Supplementary note: stepwise side-chain replacements in a helical minibinder against a RelE/ParE family toxin

The target is a bacterial type II toxin-antitoxin system toxin of the RelE/ParE family.

Target sequence: MTYRLEFTARSKAQLGKLPKNAQVRLAERIAALADDPRPPGSRKIKGHSDCYRIRWGDYRIVYTIVDKDLVVLVVCAGHRREVYERLASMEPTIRQLRREELD

Starting binder sequence: MEKIIEALQAIVTKAFRKFLRFLRRRSKGDGHEKETEETIEIATAFFMVIIRLSDLLERERREEEA

Backbone model:
């Protein structure tokens, strides 16, 4: 089954700010999620609603999975020092988007 | 329209992954591991299309709810 890829407005803005080589490497990993949303190297983030993290170098992608609708939602992206700082503030948005996809 | 956009995104995503696998195999076989500027531009263009198809899906959904 192929998952469709969706992106929050924040994740799109954050990806666009990264160096081009990082964008390509993270994009490769994001694209692979369409065929396997829980690949080797992904890691569940504690304390957040079914959020996972994939990485390349110093950069991270945070995403969530809606298995019922076959959706991978890319939540945010950025440097490892910064990407987790805003995740808690995004929790209500993540829950709303997940409810819309589930229902 | 929504199902067509979803299918297009799936097609572009698969093409992107095949393109990258092909380049990685050629790089390893030739001993080159660094991506060229042209390769980066093509990969970025693939990814931009994937994102724009995601934007179109979101817009279709909002129009349905309005």

Every structure described here, and every gain, loss or neutral result, was computed rather than measured.

The first step tested R17L/A43V/R61A in the starting design. Arg17, on the binder's first helix, lay against the target's Ala31, Ala32 and Asp35 and formed a salt bridge with Asp35. On the second helix, Ala43 rested on the target's Val24, and Arg61 formed a salt bridge with the target's Glu101. Binding with R17L/A43V/R61A was predicted to worsen by a wide margin, and the starting design remained the running best. The model gave no dependable placement of the variant on the target, so no new contacts can be described. A likely factor is the removal of two positive charges that had faced acidic target residues, though the three replacements were not separated.

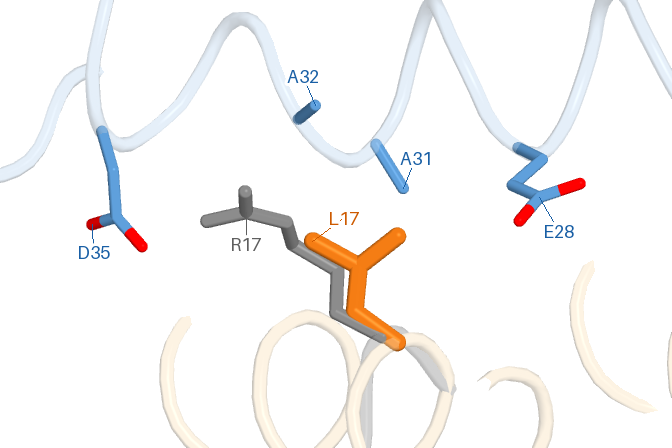
Close-up of R17L with the target's Glu28, Ala31, Ala32 and Asp35; the old side chain is gray, the new one orange and the target's residues blue. Only one of the repeated predictions is pictured each time, with dashes for its possible hydrogen bonds; a bond that most other predictions lack is treated as absent in the text.

The second step combined E6F/R17I/F47W. The binder's Glu6, on helix 1, lay on the target's Arg4 and paired with its charge. Arg17 had the contacts already described, and Phe47, on helix 2, sat among the target's Phe7, Leu15, Ala27 and Ile30. Binding by the E6F/R17I/F47W variant was predicted to resemble that of the running best, which was retained. Phe6 now lay against the target's Thr2, Tyr3 and Arg4, Ile17 kept Ala31 and Ala32 but lost the salt bridge to Asp35, and Trp47 kept Phe7, Ala27 and Ile30 but not Leu15. The added nonpolar surface may have offset the two lost salt bridges.

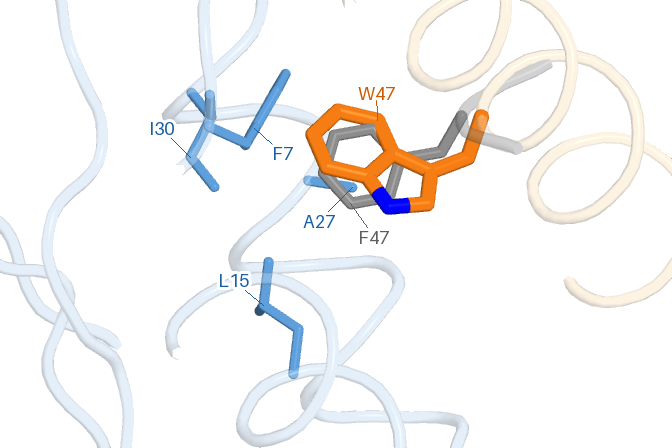
Close-up of F47W with the target's Phe7, Leu15, Ala27 and Ile30.

The third step introduced T13I/L57Y. Thr13, on helix 1, touched the target's Ala31, while Leu57, toward the end of helix 2, made only marginal contact with the target's Arg4. It seemed from the prediction that T13I/L57Y, when placed in the running best, was favorable to binding; the gain was plain, and this variant became the running best. Ile13 reached the target's Leu5, Ala31 and Ala34, and Tyr57 lay against Arg4. The larger nonpolar side chain at 13 suits that greasy patch, and an aromatic ring can stack favorably on an arginine, but the two contributions were not resolved.

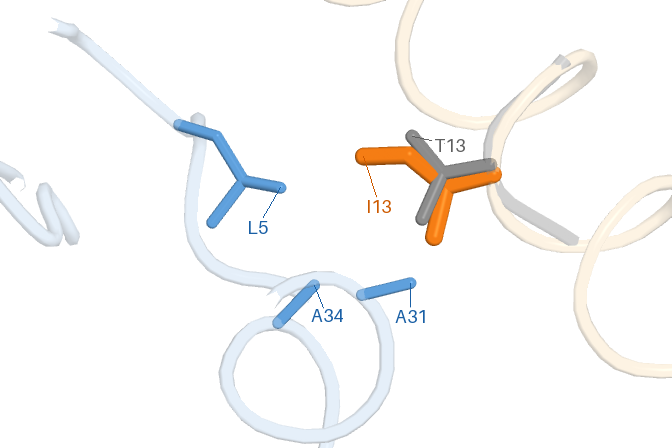
Close-up of T13I with the target's Leu5, Ala31 and Ala34.

The fourth step applied L20Y/I40Q/M48Q. Leu20, on helix 1, lay on the target's Glu28; Ile40, on helix 2, just grazed the target's Lys20 and Val24; Met48 had no lasting contact with the target. Binding with L20Y/I40Q/M48Q was predicted to hold, and the running best was unchanged. Tyr20 added contact with Val24 and a hydrogen bond to the target's Arg25, and Gln40 lay more fully on Lys20 and Val24. Against this, the binder's Arg24 lost its salt bridge with the target's Glu28, which may have balanced the new contacts.

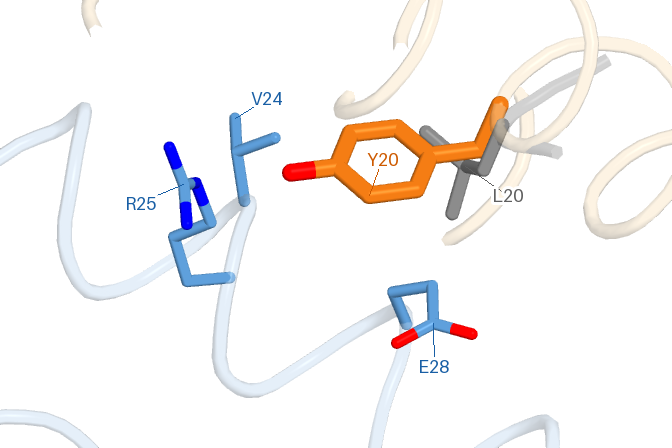
Close-up of L20Y with the target's Val24, Arg25 and Glu28.

The fifth step made S54A/Y57W. Ser54, on helix 2, used its side chain to hydrogen-bond to the backbone of the target's Leu5 and also lay against Phe7. Tyr57 rested on the target's Arg4. Binding by the S54A/Y57W variant was predicted to trail that of the running best by a wide margin, so the replacements were dropped. The modelled variant had no reliable position on the target. Alanine cannot supply the side-chain hydrogen bond that Ser54 made, which may have contributed; the share due to Trp57 is unknown.

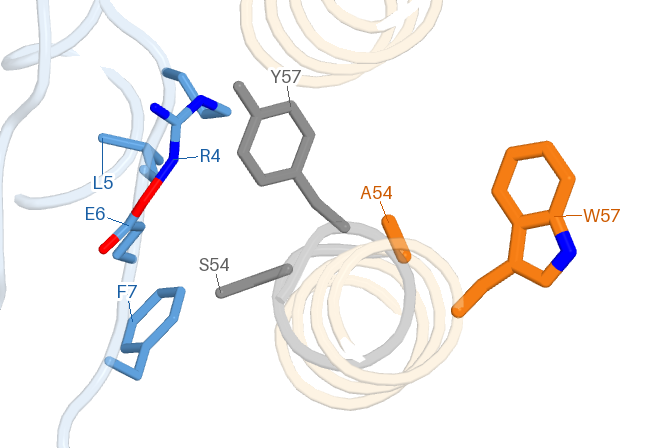
Close-up of S54A and Y57W, with the variant laid onto the earlier design's pose, and the target's Arg4, Leu5, Glu6 and Phe7.

The sixth step joined E35M/I40Q/T44I. Glu35, in the loop between the helices, formed a salt bridge with the target's Arg25. On helix 2, Ile40 grazed Lys20 and Val24, and Thr44 grazed Val24. It seemed from the prediction that E35M/I40Q/T44I, when placed in the running best, was favorable to binding, again by a plain margin, and the variant became the new running best. Met35 now lay on Val24, Gln40 on Lys20 and Val24, and Ile44 on Lys20, Gln23 and Val24. The binder's Glu37 and Glu41 both gained salt bridges with Lys20, while Phe47 lost Leu15 and Ile50 lost Phe7. Greater nonpolar cover of Val24, together with the new charge pairing at Lys20, probably outweighed the losses.

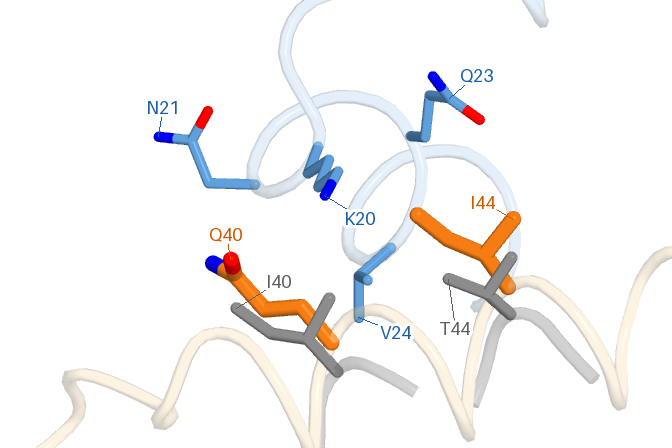
Close-up of I40Q and T44I with the target's Lys20, Asn21, Gln23 and Val24.

The seventh step tested L20Y/R61K. Leu20 still lay on the target's Glu28. Arg61 now made a side-chain hydrogen bond to the backbone of the target's Glu100 as well as its salt bridge with Glu101. Binding with L20Y/R61K was predicted to hold, and the running best stayed in place. Tyr20 again touched Val24 and Glu28 and hydrogen-bonded to Arg25, whereas Lys61 kept no lasting contact. The binder's Arg17 gained a salt bridge with Glu28. These gains may have made up for what was lost at 61.

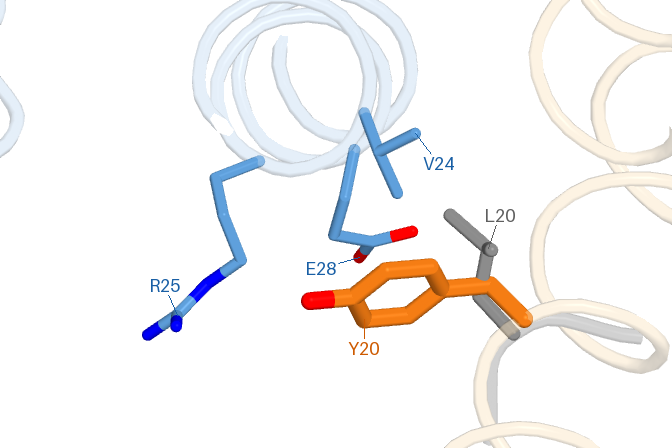
Close-up of L20Y with the target's Val24, Arg25 and Glu28.

The eighth step brought in A10Y/I44Y/S54H. Ala10, on helix 1, made slight contact with the target's Thr2; Ile44 covered Lys20, Gln23 and Val24; Ser54 held the Leu5 backbone and lay on Phe7. Binding by the A10Y/I44Y/S54H variant was predicted to trail that of the running best, and it was not adopted. Tyr10 lay on Thr2 and hydrogen-bonded to the target's Asp35, and His54 found new partners in the target's Glu6 and Phe7. Tyr44, however, kept only Lys20. The loss of nonpolar contact with Val24 and of the Leu5 hydrogen bond may explain the decline.

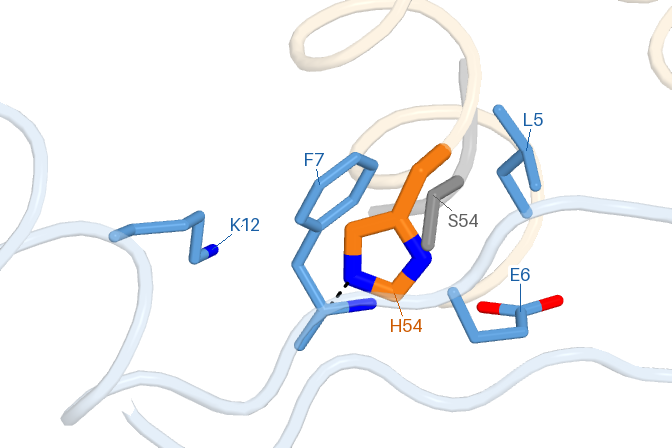
Close-up of S54H with the target's Leu5, Glu6, Phe7 and Lys12.

The ninth step paired F47S/S54E. Phe47 sat against the target's Phe7, Ala27 and Ile30, and Ser54 had the contacts given above. It seemed from the prediction that F47S/S54E, when placed in the running best, was strongly unfavorable to binding, and the running best was kept. Ser47 merely brushed Ala27. Glu54 gained a salt bridge with the target's Lys12 but came close to the like charge of the target's Glu6. A small polar residue in place of a buried aromatic ring, and the crowding of two negative charges, are both plausible causes.

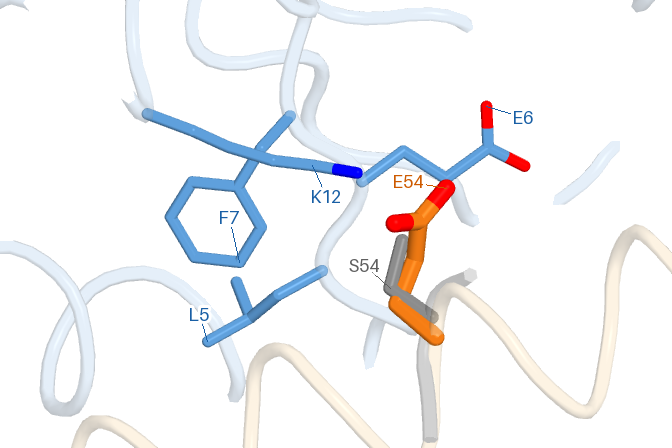
Close-up of S54E with the target's Leu5, Glu6, Phe7 and Lys12.

The tenth step combined L20Y/E58N/R61K. Leu20 lay on Glu28, and Arg61 engaged Glu100 and Glu101. Glu58, on helix 2, stood near the target's Glu6 and Glu100, all three negatively charged. Binding with L20Y/E58N/R61K was predicted to hold, with no change to the running best. Tyr20 repeated its contacts with Val24, Glu28 and Arg25, Asn58 only skimmed Glu6, and Lys61 only skimmed Glu100 and Glu101. Relief of the charge repulsion at 58 and the added contacts of Tyr20 may have compensated for the weaker hold at 61.

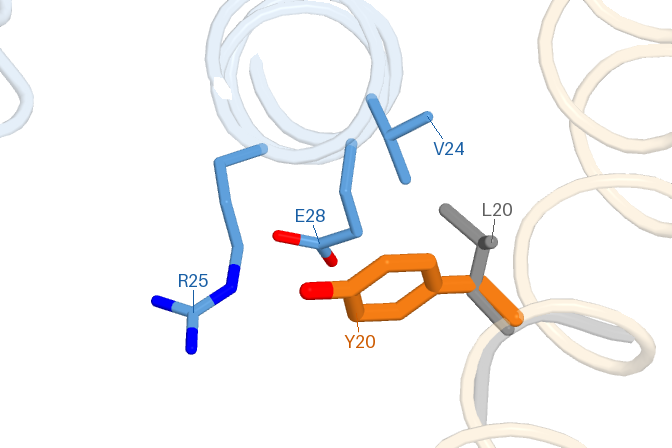
Close-up of L20Y with the target's Val24, Arg25 and Glu28.

The eleventh step made I5T/E41D/E58N. Ile5, on helix 1, had no lasting contact with the target; Glu41 lay on Lys20 and formed a salt bridge with it; Glu58 was again near Glu6 and Glu100. Binding by the I5T/E41D/E58N variant was predicted to resemble that of the running best, which was retained. Thr5 also had no lasting contact, Asp41 preserved the salt bridge, and Asn58 hydrogen-bonded to the target's Glu6. Keeping the negative charge at 41 probably helped to preserve binding.

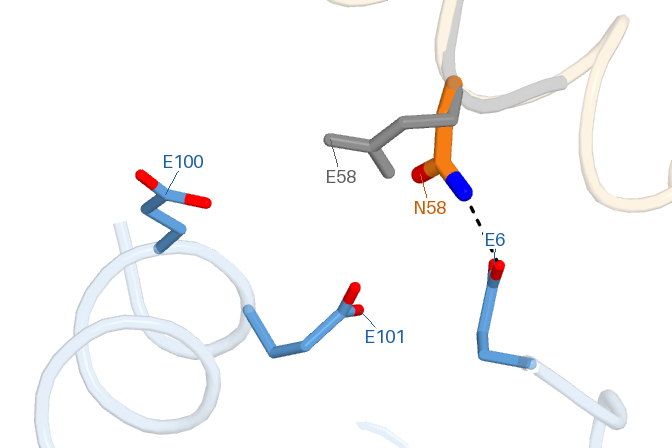
Close-up of E58N with the target's Glu6, Glu100 and Glu101.

The twelfth step applied A43V/L56I, both on helix 2. Ala43 rested on the target's Val24, and Leu56 had no lasting contact with the target. It seemed from the prediction that A43V/L56I, when placed in the running best, was inconsequential for binding, and the running best did not change. Val43 still lay on Val24, and Ile56 remained without a steady partner. Both replacements exchanged one nonpolar side chain for another, consistent with so small an effect.

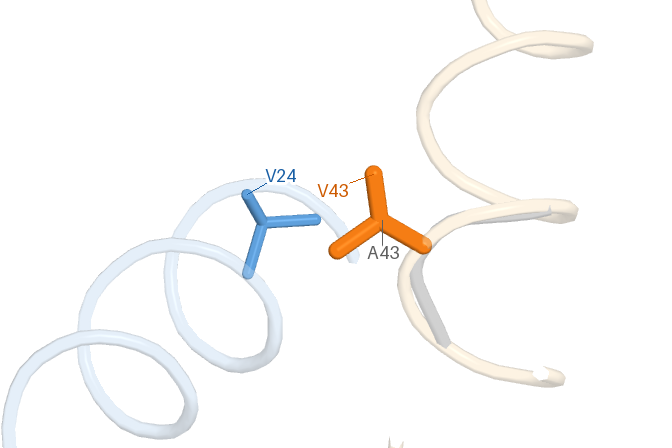
Close-up of A43V with the target's Val24.

The thirteenth step tested E41L/A43P. Glu41 lay on Lys20 and paired with its charge, and Ala43 touched Val24. Binding with E41L/A43P was predicted to worsen, and the running best stood. Leu41 still covered Lys20 but without a salt bridge, Pro43 still touched Val24, and the binder's Met35 lost its contact there. Proline commonly disrupts helices, so it may have disturbed this segment; the lost charge at 41 is an equally reasonable suspect.

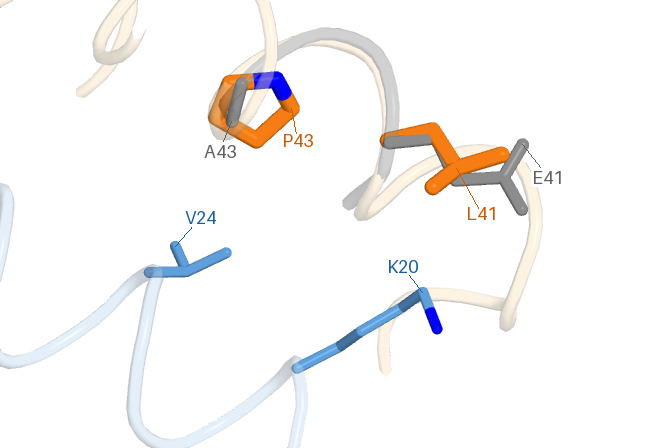
Close-up of E41L and A43P with the target's Lys20 and Val24.

The fourteenth step introduced F16L/A43V/R61K. Phe16, on helix 1, lay against the target's Ala27 and Ala31; Ala43 touched Val24; Arg61 engaged Glu100 and Glu101. Binding by the F16L/A43V/R61K variant was predicted to resemble that of the running best, and no replacement was carried forward. Leu16 had only faint contact with Ala31, Val43 kept Val24, and Lys61 kept the salt bridge with Glu101 while sitting near the like charge of the target's Arg4. Phe47 regained Leu15 and Ile50 regained Phe7, which may have offset the smaller side chain at 16.

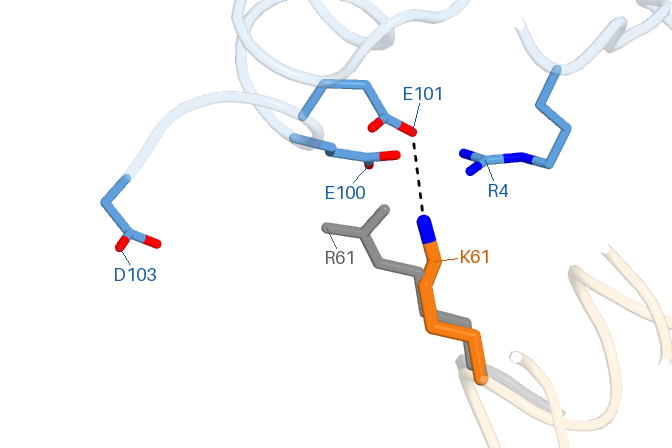
Close-up of R61K with the target's Arg4, Glu100, Glu101 and Asp103.

The fifteenth step joined R17N/I51L/E58H. Arg17 lay on Ala31 and Ala32 and paired with Asp35. On helix 2, Ile51 lay against the target's Phe7 and Lys12, and Glu58 stood near Glu6 and Glu100. It seemed from the prediction that R17N/I51L/E58H, when placed in the running best, was strongly unfavorable to binding, and it was set aside. Asn17 barely reached Ala31, Ala32 and Asp35, Leu51 kept both of its partners, and His58 contacted and hydrogen-bonded to Glu6. The binder's Ile13 also lost Ala31. The short, uncharged side chain at 17 is the likeliest cause, though not an isolated one.

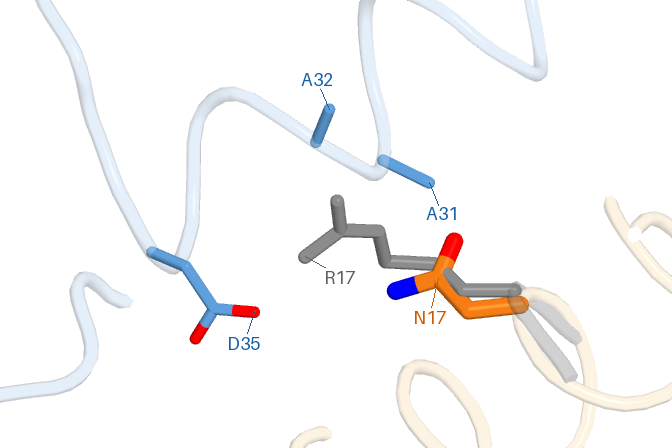
Close-up of R17N with the target's Ala31, Ala32 and Asp35.

The sixteenth step made L20M/E37S/R62M. Leu20 lay on Glu28, Glu37 formed a salt bridge with Lys20, and Arg62, on helix 2, had no lasting contact with the target. Binding with L20M/E37S/R62M was predicted to hold, leaving the running best as it was. Met20 touched both Val24 and Glu28, Ser37 only grazed Lys20, and Met62 found no steady partner. The extra nonpolar contact at 20 may have balanced the salt bridge lost at 37.

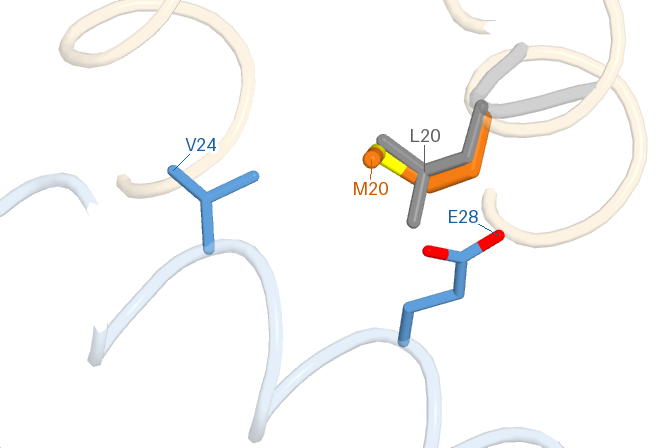
Close-up of L20M with the target's Val24 and Glu28.

The seventeenth step combined E6L/L20I/F47Y. The binder's Glu6 paired with the target's Arg4, Leu20 lay on Glu28, and Phe47 sat against Phe7, Ala27 and Ile30. Binding by the E6L/L20I/F47Y variant was predicted to trail that of the running best, and it was rejected. Leu6 still covered Arg4 but without a salt bridge, Ile20 kept Glu28, and Tyr47 gained Leu15 but lost Ile30. Contacts to Lys20 from the binder's Glu37 and Glu41 also weakened. The missing charge at 6 and the polar hydroxyl brought into a nonpolar site are possible causes.

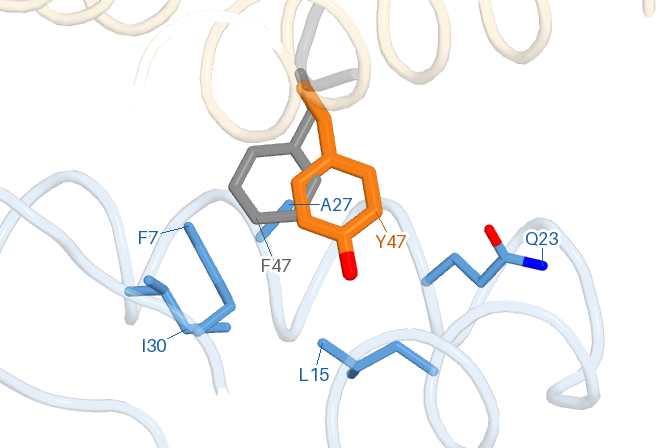
Close-up of F47Y with the target's Phe7, Leu15, Gln23, Ala27 and Ile30.

The overall best was therefore the variant formed at the sixth step, which carries T13I/L57Y and E35M/I40Q/T44I. It was predicted to bind far better than the starting design.

Final binder sequence: MEKIIEALQAIVIKAFRKFLRFLRRRSKGDGHEKMTEETQEIAIAFFMVIIRLSDLYERERREEEA

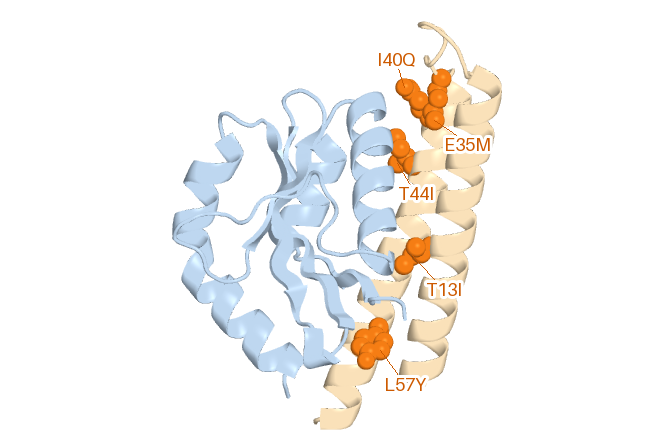
The whole final complex, with the target in pale blue, the binder in pale orange and the side chains that differ from the start as orange spheres.

Taken together, the predictions favor a binder that meets this toxin with nonpolar side chains at the center and matched charges around them. Position 47 favors a large aromatic residue against Phe7, Ala27 and Ile30: Trp was tolerated, whereas Ser and Tyr appeared only in losing combinations. Isoleucine at 13 suits the patch formed by Leu5, Ala31 and Ala34, and Met35 and Ile44 suit Val24, although each arrived with other replacements. Position 20 accepted Tyr or Met, and position 43 accepted Val, while proline there is best avoided.

Among the charged positions, Arg17 opposite Asp35 is worth keeping. Ile was tolerated there in one combination, but Leu and Asn came with large losses. Acidic residues at 37 and 41 suit Lys20; Asp served at 41, and the loss of Glu37 was tolerated once. Glu6 suits Arg4, although Phe was also accepted. A positive charge at 61 suits the acidic end of the toxin, where Lys was repeatedly tolerated. Ser54 merits particular caution: Ala, His and Glu all accompanied losses, and none preserved its hydrogen bond to the Leu5 backbone. Tyr57 over Arg4 came with a gain, and Trp57 with a failure shared with S54A. The main things to avoid are small polar residues in the nonpolar center, negative charge beside the target's Glu6, and the removal of several charge pairs at once. Because most replacements were tested together, these remain preferences inferred from predictions.